Engineer: The target is a DUF2508 domain-containing protein from Eubacteriales: MLKKLLNRPTGYETRAISFRREYAELTDRLETIRTNFDNVSDESVIDALIYEENAVLCRLSALYRKARESGIRLEFPDEFSIK

The starting antibody Fv, with heavy (HC) and light (LC) chains each numbered sequentially, is: VH: QVQLQESGPGLVKPSETLSLTCTVSGGSIRAGHAAWGWIRQPPGKGLEWIGSIYASGSTYYNPSLKSRVTISVDTSKNQFSLKMNSMTAADTAVYYCARGQPFVGMIDPDGQLLYFDYWGQGTLVTVSS VL: QSALTQPPSVSGAPGQRVAISCTGSSANIGGGNAVHWYQQLPRTAPKLLIYGSSRRFSGVPDRFSGSQSGTSASLVITGLQPEDEADYFCQSYDSSLSAEVFGTGTKVTVL

The two are predicted to dock like this:
Amino acid sequence: MLKKLLNRPTGYETRAISFRREYAELTDRLETIRTNFDNVSDESVIDALIYEENAVLCRLSALYRKARESGIRLEFPDEFSIK
Amino acid sequence: QVQLQESGPGLVKPSETLSLTCTVSGGSIRAGHAAWGWIRQPPGKGLEWIGSIYASGSTYYNPSLKSRVTISVDTSKNQFSLKMNSMTAADTAVYYCARGQPFVGMIDPDGQLLYFDYWGQGTLVTVSS
Amino acid sequence: QSALTQPPSVSGAPGQRVAISCTGSSANIGGGNAVHWYQQLPRTAPKLLIYGSSRRFSGVPDRFSGSQSGTSASLVITGLQPEDEADYFCQSYDSSLSAEVFGTGTKVTVL
């Protein structure tokens, strides 16, 4: 019982896992948007991709700020931070 | 697929101005939030970022070179250019143009971490007396 | 005096693992900036391998991997191949220099 309580993730560890998951999701989305730029010529679709890219960049900026304030590094491999 | 090609003279006399142009094909300079960059490499040495320009005309320069560098963009020709004044032998290098993609994670709110996903083949510029 | 320092060279036999360090400071990697990695084959332009410290660029084999810890980053090549013989550069943004900065470069030799 006590050993299980002592092994529970801290508030820091929970935030780090959550931040790193969001970082991976946003970075995956950014890569997809940028690949789509290279494959699209329709002006309306290009305009939509520009707005999507900016939204993702803004969310990444906010995530970095929150992680820095919490002392969390987002660029770690997932070998010890998975869920 | 986006391709970049440098053009300009390969030989520049000391104290003269280097002028290079990068022509972008297979994509538009206006597409996305790319920063179009110039990077140089002295023979046998490392890479030095010179500066970058956005389609908007906004420019960012390496402060160590800023006093003698001008980068410009012509979106109608799908080109961007480098001018570097007062060339010396220390400026002999291969000059690359590259597409920089903004990457978030910056400490400095006035700067932008880029990754350079496509590069030109480079052009050797020799400064000789 | 370089913002990002790398070992001048590393070597390995085919099939082995090599690691390349990139050591920065609080003004760059230590401040939370990601690290990007480039491969430069002889007499060619650099080619993006890894961006965002750990993400492989399109077409890059999965034997290339990247990581970051503290003020340092690492590029690892497993299953080393003869075609991996090249120069490798890390890159980040340095707030004290207000510049994109590249590492000093590492020559990988395949024995």
């Amino acid at each position: 019982m006590l050993k299980k309580l002592l092994n529970r993730p801290t508030g820091y560890e929970t935030r780090a896992i959550s931040f790193r998951r969001e970082y991976a999701e946003l970075t995956d989305r950014l890569e997809t948007i940028r690949t789509n730029f290279d494959n699209v010529s329709d002006e309306s679709v290009i305009d939509a991709l520009i707005y999507e890219e900016n939204a993702v960049l803004c969310r990444l900026s906010a995530l970095y700020r929150k992680a820095r304030e919490s002392g969390i590094r987002l660029e770690f491999p997932d070998e010890f931070s998975i869920k | 697929q986006v391709q970049l090609q440098e053009s300009g003279p390969g030989l520049v006399k000391p104290s003269e101005t280097l002028s290079l142009t990068c022509t972008v094909s297979g994509g538009s300079i206006r597409a996305g939030h790319a920063a179009w960059g110039w990077i140089r490499q002295p023979p046998g040495k490392g890479l030095e970022w010179i500066g970058s320009i956005y389609a908007s005309g906004s420019t960012y320069y390496n402060p160590s070179l800023k006093s003698r560098v001008t980068i410009s963009v012509d979106t109608s020709k799908n080109q961007f250019s480098l001018k570097m004044n007062s060339m010396t032998a220390a400026d002999t290098a291969v000059y690359y143009c590259a597409r920089g993609q903004p990457f978030v994670g910056m400490i400095d709110p006035d700067g932008q971490l880029l990754y350079f996903d496509y590069w030109g083949q480079g052009t050797l510029v020799t400064v000789s007396s | 005096q370089s913002a990002l320092t790398q070992p001048p060279s590393v070597s390995g036999a085919p099939g082995q693992r090599v690691a390349i360090s990139c050591t920065g400071s609080s003004a760059n990697i230590g401040g939370g900036n990601a690290v990007h990695w480039y491969q430069q084959l002889p007499r060619t332009a650099p080619k993006l391998l890894i961006y965002g410290s750990s993400r492989r660029f399109s077409g890059v084999p999965d034997r290339f991997s990247g990581s970051q810890s503290g003020t340092s980053a690492s590029l690892v090549i497993t299953g080393l191949q003869p075609e991996d013989e090249a120069d490798y550069f890390c890159q980040s943004y340095d707030s004290s220099l207000s510049a994109e900065v590249f590492g000093t470069g590492t020559k990988v030799t395949v024995l």

Analyst: All structures and binding effects here are predicted from computer models, not measured.

Engineer: True or false: HC G105L with LC G30Y and Y51K would cost the binder some binding.

Analyst: True, the prediction is weaker binding. HC G105 only grazes target Y64, while leucine rests against target L57 and makes a backbone hydrogen bond to S61. LC position 30 has no steady contact either way. LC Y51 lies against target E31 and hydrogen-bonds to it, whereas lysine scarcely reaches it despite the opposite charge. That loss may outweigh the leucine's gains, but the edits are not separated.

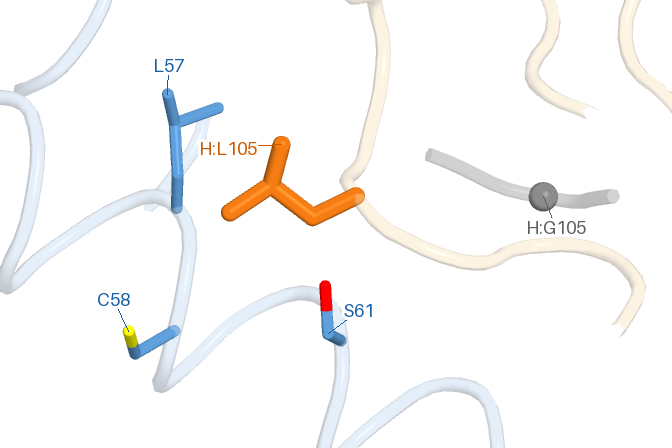
HC G105L near target L57 and S61, with the old binder overlaid on the new pose, the old side chain gray, the new one orange and target residues blue. Throughout, dashed lines are the polar contacts of just the one model drawn; only those that persist from model to model count as bonds in the text.

Engineer: Do HC P102Q and M106Y with LC R55N leave binding better or worse than in the current lead?

Analyst: Worse, as modelled. In the lead, the HC P102 backbone hydrogen-bonds to target R34, and HC M106 brushes target R68. LC R55 lies on target T27 and forms salt bridges with D28 and E31. Asparagine cannot form those bridges, and removing proline may loosen CDR-H3, but the mutant's placement is too uncertain to assign a cause.

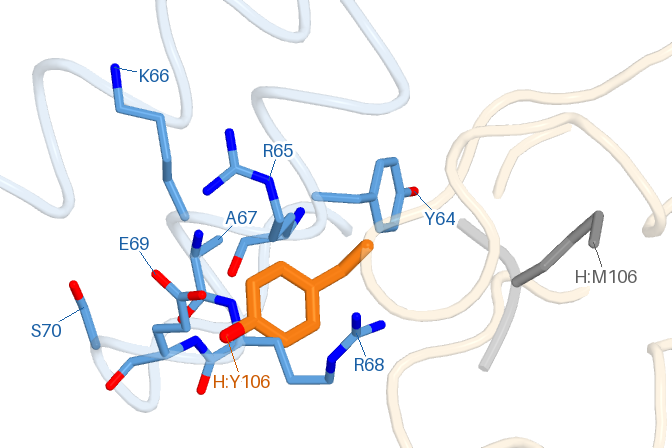
HC M106Y near target Y64 and R68, with the mutant overlaid on the earlier pose.

Engineer: Tell me what HC F103R with LC G31N and R55I does to affinity.

Analyst: It lowers predicted affinity sharply, and no reliable binding arrangement emerges. HC F103 sits against target Y23, and LC G31 skims target R68. The mutant puts a charge at an aromatic contact and a hydrophobic side chain beside target D28 and E31. Either mismatch could contribute.

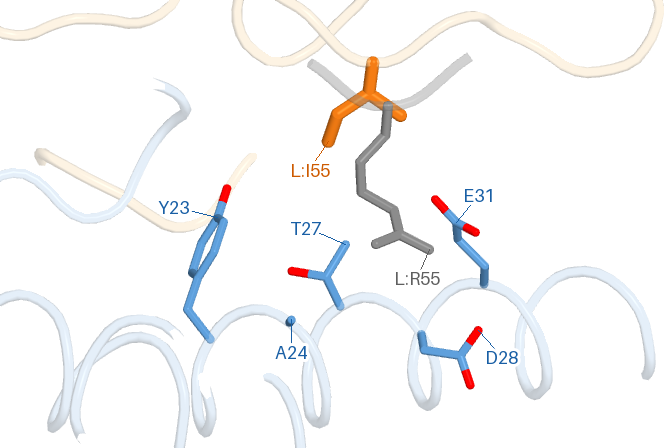
LC R55I near target T27, D28 and E31.

Engineer: Is the mutant with HC Q101Y, LC G30E and LC R55A a better binder than the current lead?

Analyst: No, it is predicted to be poorer. HC Q101 touches and hydrogen-bonds to target R34, while LC G30 has no lasting contact. Alanine cannot keep the LC R55 salt bridges, which may matter, though the new contacts cannot be modelled with confidence.

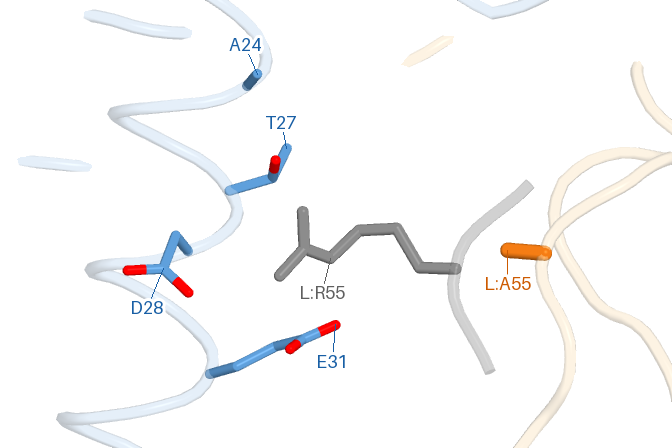
LC R55A near target T27, D28 and E31.

Engineer: How would HC H33E and G105I with LC R55T change engagement with the target?

Analyst: They greatly weaken predicted engagement. HC H33 nestles against target I50, E53 and N54, hydrogen-bonding to E53. Glutamate there would plausibly repel E53. The mutant also gives up the LC R55 salt bridges and adds bulk at HC position 105. Without a dependable pose, these explanations remain inferences.

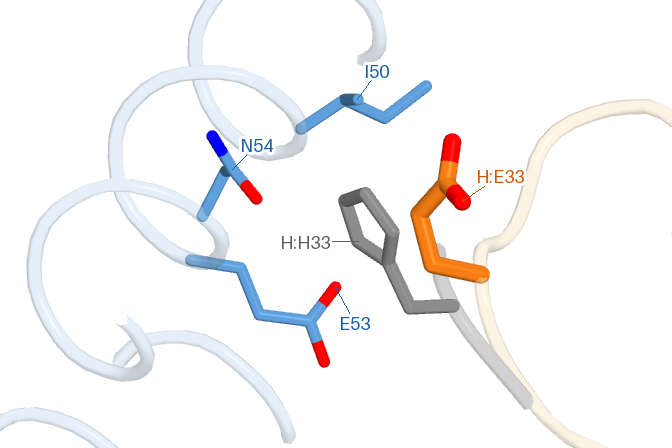
HC H33E near target I50, E53 and N54, with the mutant overlaid on the earlier pose.

Engineer: True or false: HC G32N would cost some binding.

Analyst: True, binding is predicted to fall. The glycine lightly touches target F37, I50 and E53, while asparagine settles against F37 alone. The contacts do not clearly explain the drop; perhaps CDR-H1 needs glycine's small size or flexibility here.

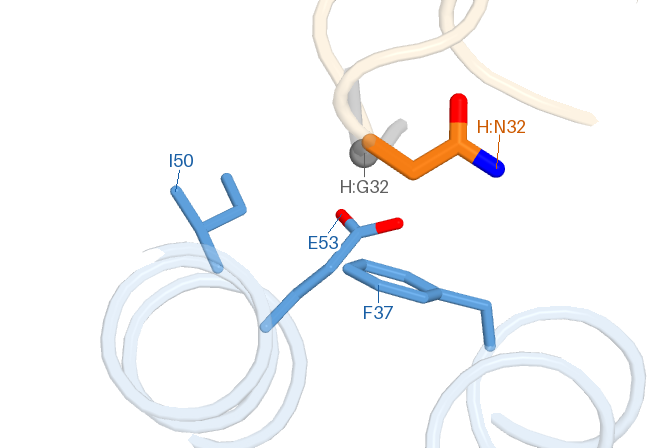
HC G32N near target F37, I50 and E53.

Engineer: Do HC R99S and F103L with LC G32Y leave binding better or worse than in the current lead?

Analyst: Far worse in the prediction, with no trustworthy pose. Serine cannot keep the HC R99 salt bridge to target D38, and leucine removes the HC F103 ring that meets target Y23. Tyrosine adds bulk where LC G32 just brushes target Y64 and E75. Any of these could be responsible.

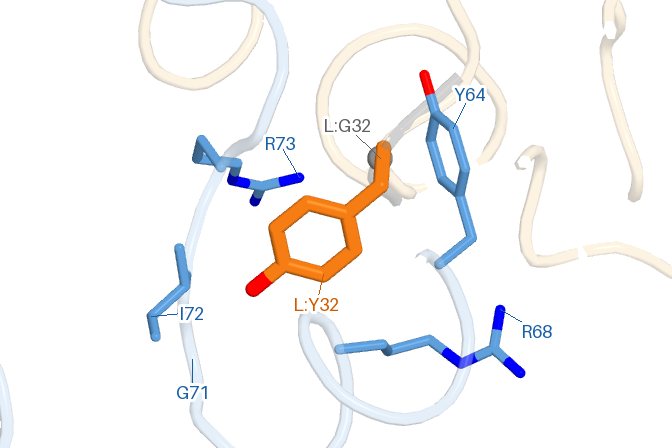
LC G32Y near target Y64, R68 and R73, with the mutant overlaid on the earlier pose.

Engineer: What does LC Y51G do to affinity?

Analyst: It lowers predicted affinity greatly. Glycine removes both the ring that lies against target E31 and the hydroxyl that hydrogen-bonds to it, and the binder no longer finds a convincing position. Since this is a lone edit, that framework side chain appears to be an important support.

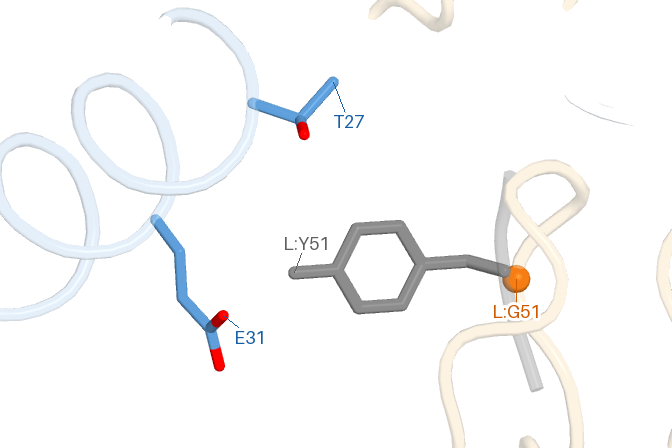
LC Y51G near target T27 and E31.

Engineer: Is LC Y51W a better binder than the current lead?

Analyst: Yes, it is predicted to be better, and it becomes the current lead. Tryptophan gives up the hydrogen bond to target E31 but spreads across both T27 and E31. The pose shifts: HC F103 gains contact with target T27 and L30, and LC S53 with target F76, while HC Q101 loses its hydrogen bond to target R34. Broader packing against this helix seems to outweigh the lost bonds.

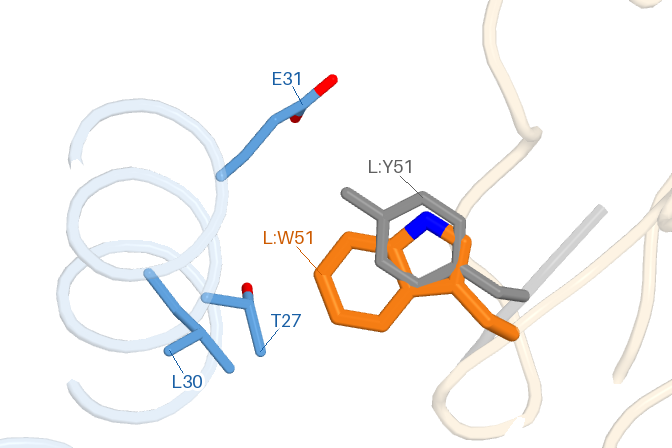
LC Y51W near target T27, L30 and E31.

Engineer: How would HC A31K change engagement?

Analyst: It strengthens predicted engagement, so it joins LC W51 in the current lead. Alanine by now only grazes target F37. Lysine forms salt bridges with target E43 and D47 and lays its hydrocarbon stem along I46 and I50. A long chain with a positive tip seems to suit this mixed acidic and hydrophobic patch, even though HC H33 loses its backbone hydrogen bond to target E53.

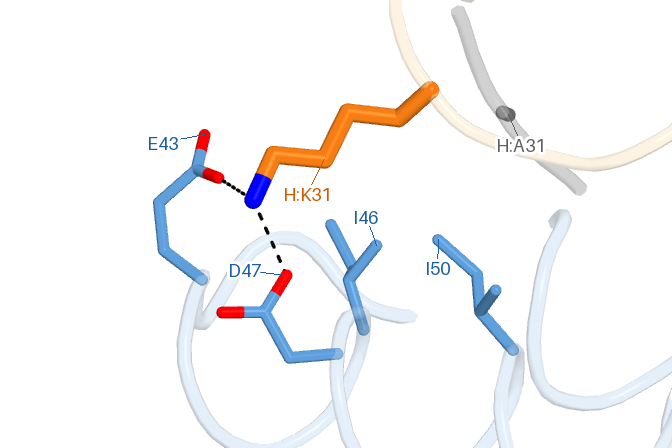
HC A31K near target E43, I46, D47 and I50, with the old binder overlaid on the new pose.

Engineer: True or false: HC M106Y and Y115E with LC W51H would cost some binding.

Analyst: True, the predicted loss is large. In the current lead, HC M106 rests against target Y64, A67 and R73, with a backbone hydrogen bond to R68; tyrosine makes only a backbone bond to target S61. Glutamate loses the HC Y115 hydrogen bond to target R34. Histidine holds none of the LC W51 contacts with target T27, L30 and E31, perhaps because its ring is too small.

The pose also shifts. HC K31 loses target D47 and I50, and HC F103 leaves target Y23. HC K31 meeting target F37 and HC H33 regaining its backbone bond to target E53 apparently do not compensate. No single edit can be blamed.

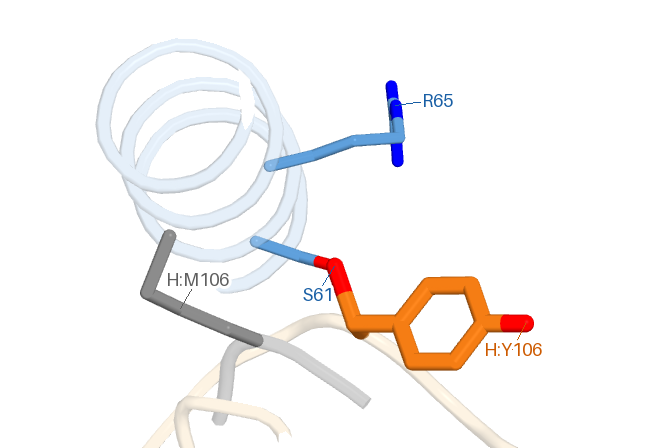
HC M106Y near target S61 and R65, with the old binder overlaid on the new pose.

Engineer: Does LC R55K leave binding better or worse than in the current lead?

Analyst: Neither; predicted binding is about equal, so arginine stays. Lysine loses a hydrogen bond to target T27 and some packing against D28, but keeps the salt bridges with D28 and E31, which probably explains the tie. Nearby, LC Q68 gains contact with target F76 as LC S54 loses it.

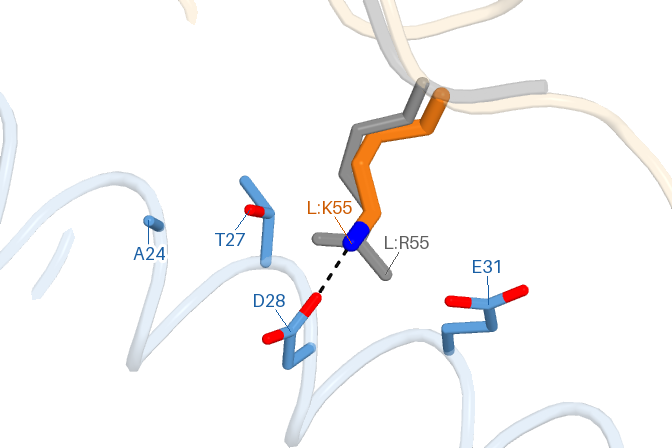
LC R55K near target T27, D28 and E31.

Engineer: Tell me what HC M106D does to affinity.

Analyst: It leaves predicted affinity about unchanged, and methionine stays. Aspartate keeps the contact with target Y64 and the backbone hydrogen bond to R68, and leans on R68 in place of A67 and R73. Those shared contacts may matter more than methionine's hydrophobicity.

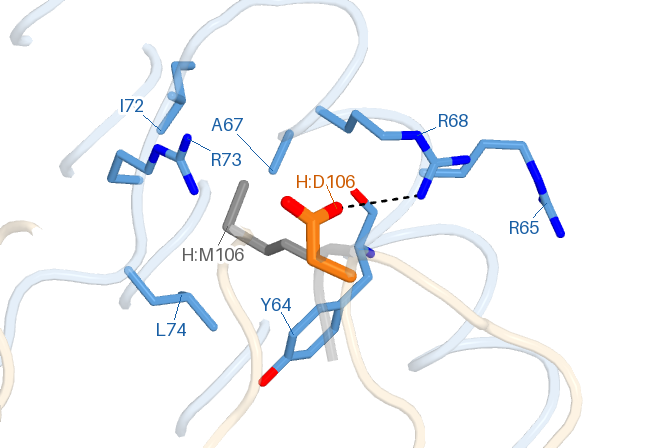
HC M106D near target Y64, A67, R68 and R73.

Engineer: Is the mutant with HC H33N, LC R55H and LC F57H a better binder than the current lead?

Analyst: Yes, it is predicted to be better, and all three edits enter the current lead. HC N33 gives up packing against target I50 and N54 but hydrogen-bonds to both E53 and N54. LC H55 replaces salt bridges with hydrogen bonds to target D28 and the T27 backbone, while lying against T27, D28 and E31. LC H57 hydrogen-bonds to target E31, where phenylalanine had no steady contact.

LC W51 and the LC S58 backbone also gain hydrogen bonds to target E31, and LC R56 forms a salt bridge with target E79, though HC K31 loses target I50. This polar network plausibly makes up for the arginine, but the credit belongs to the set.

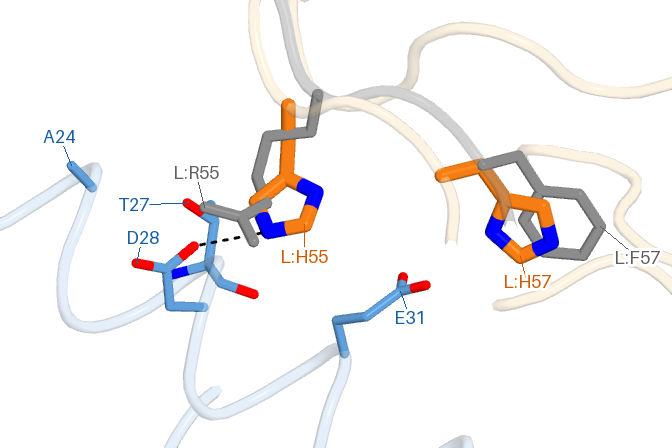
LC R55H and F57H near target T27, D28 and E31.

Engineer: How would HC G111E change engagement?

Analyst: It leaves predicted engagement about the same, and is not kept. Neither glycine nor glutamate makes steady contact with the target, so the added charge seems to have nothing to pair with.

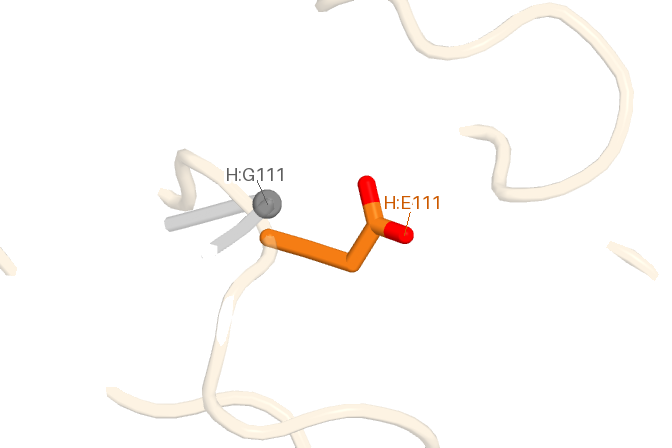
HC G111E, with no target residue close enough to draw.

Engineer: True or false: LC S54N would cost some binding.

Analyst: False; predicted binding is retained without a clear gain, so serine stays. Both small polar side chains rest against target F76, and the amide adds no new interaction.

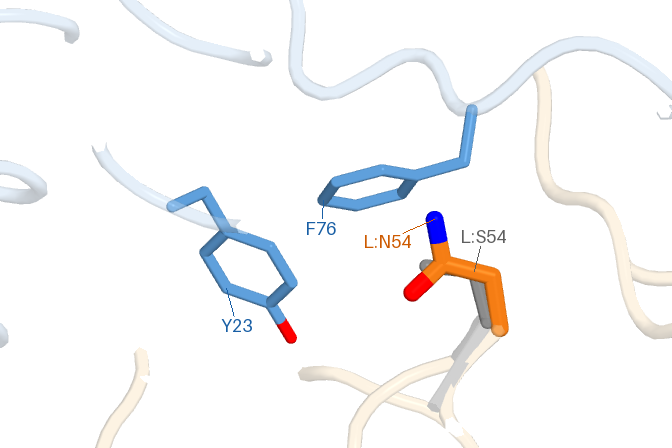
LC S54N near target Y23 and F76.

Engineer: Which design comes out best overall?

Analyst: The one carrying HC A31K and H33N with LC Y51W, R55H and F57H. It has a confidently modelled interface and is predicted to bind far better than the start: VH: QVQLQESGPGLVKPSETLSLTCTVSGGSIRKGNAAWGWIRQPPGKGLEWIGSIYASGSTYYNPSLKSRVTISVDTSKNQFSLKMNSMTAADTAVYYCARGQPFVGMIDPDGQLLYFDYWGQGTLVTVSS VL: QSALTQPPSVSGAPGQRVAISCTGSSANIGGGNAVHWYQQLPRTAPKLLIWGSSHRHSGVPDRFSGSQSGTSASLVITGLQPEDEADYFCQSYDSSLSAEVFGTGTKVTVL

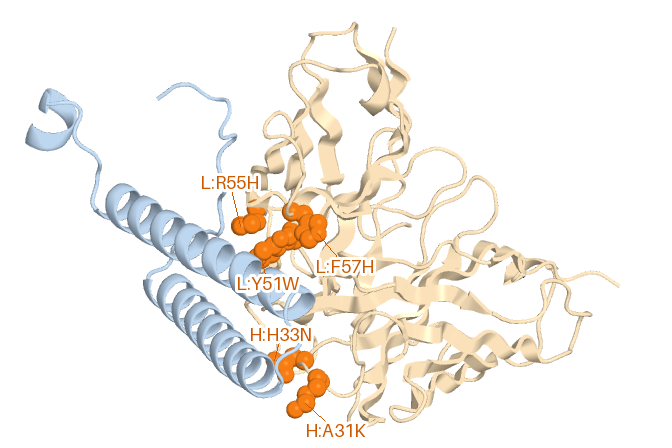
The final complex, with the target pale blue, the binder pale orange and side chains that differ from the start as orange spheres.

Engineer: What does this target want from a binder?

Analyst: The predictions favor a large aromatic at LC position 51, tryptophan over tyrosine, against target T27, L30 and E31, and lysine at HC position 31 for target E43 and D47. They also favor hydrogen-bonding partners for the acidic surfaces: HC N33 at target E53 and N54, together with LC H55 and H57 at target D28 and E31. Arginine and lysine serve about equally at LC position 55.

In CDR-H3, the favored design keeps HC F103 against target Y23, T27, L30 and L60, and HC V104 against target L60 and Y64. HC R99 pairs with target D38, while HC Y115 and the P102 backbone hold target R34. LC R17 and R56 pair with D78 and E79 in the target's loop, and other LC residues cover its F76 and F80. HC positions 106 and 111 and LC position 54 show some tolerance.

The predictions argue against glycine at LC position 51 and asparagine at HC position 32. Less certainly, because these edits come only in combinations, they disfavor replacing HC F103, R99 or Y115, placing glutamate beside target E53, and putting alanine, isoleucine, threonine or asparagine at LC position 55.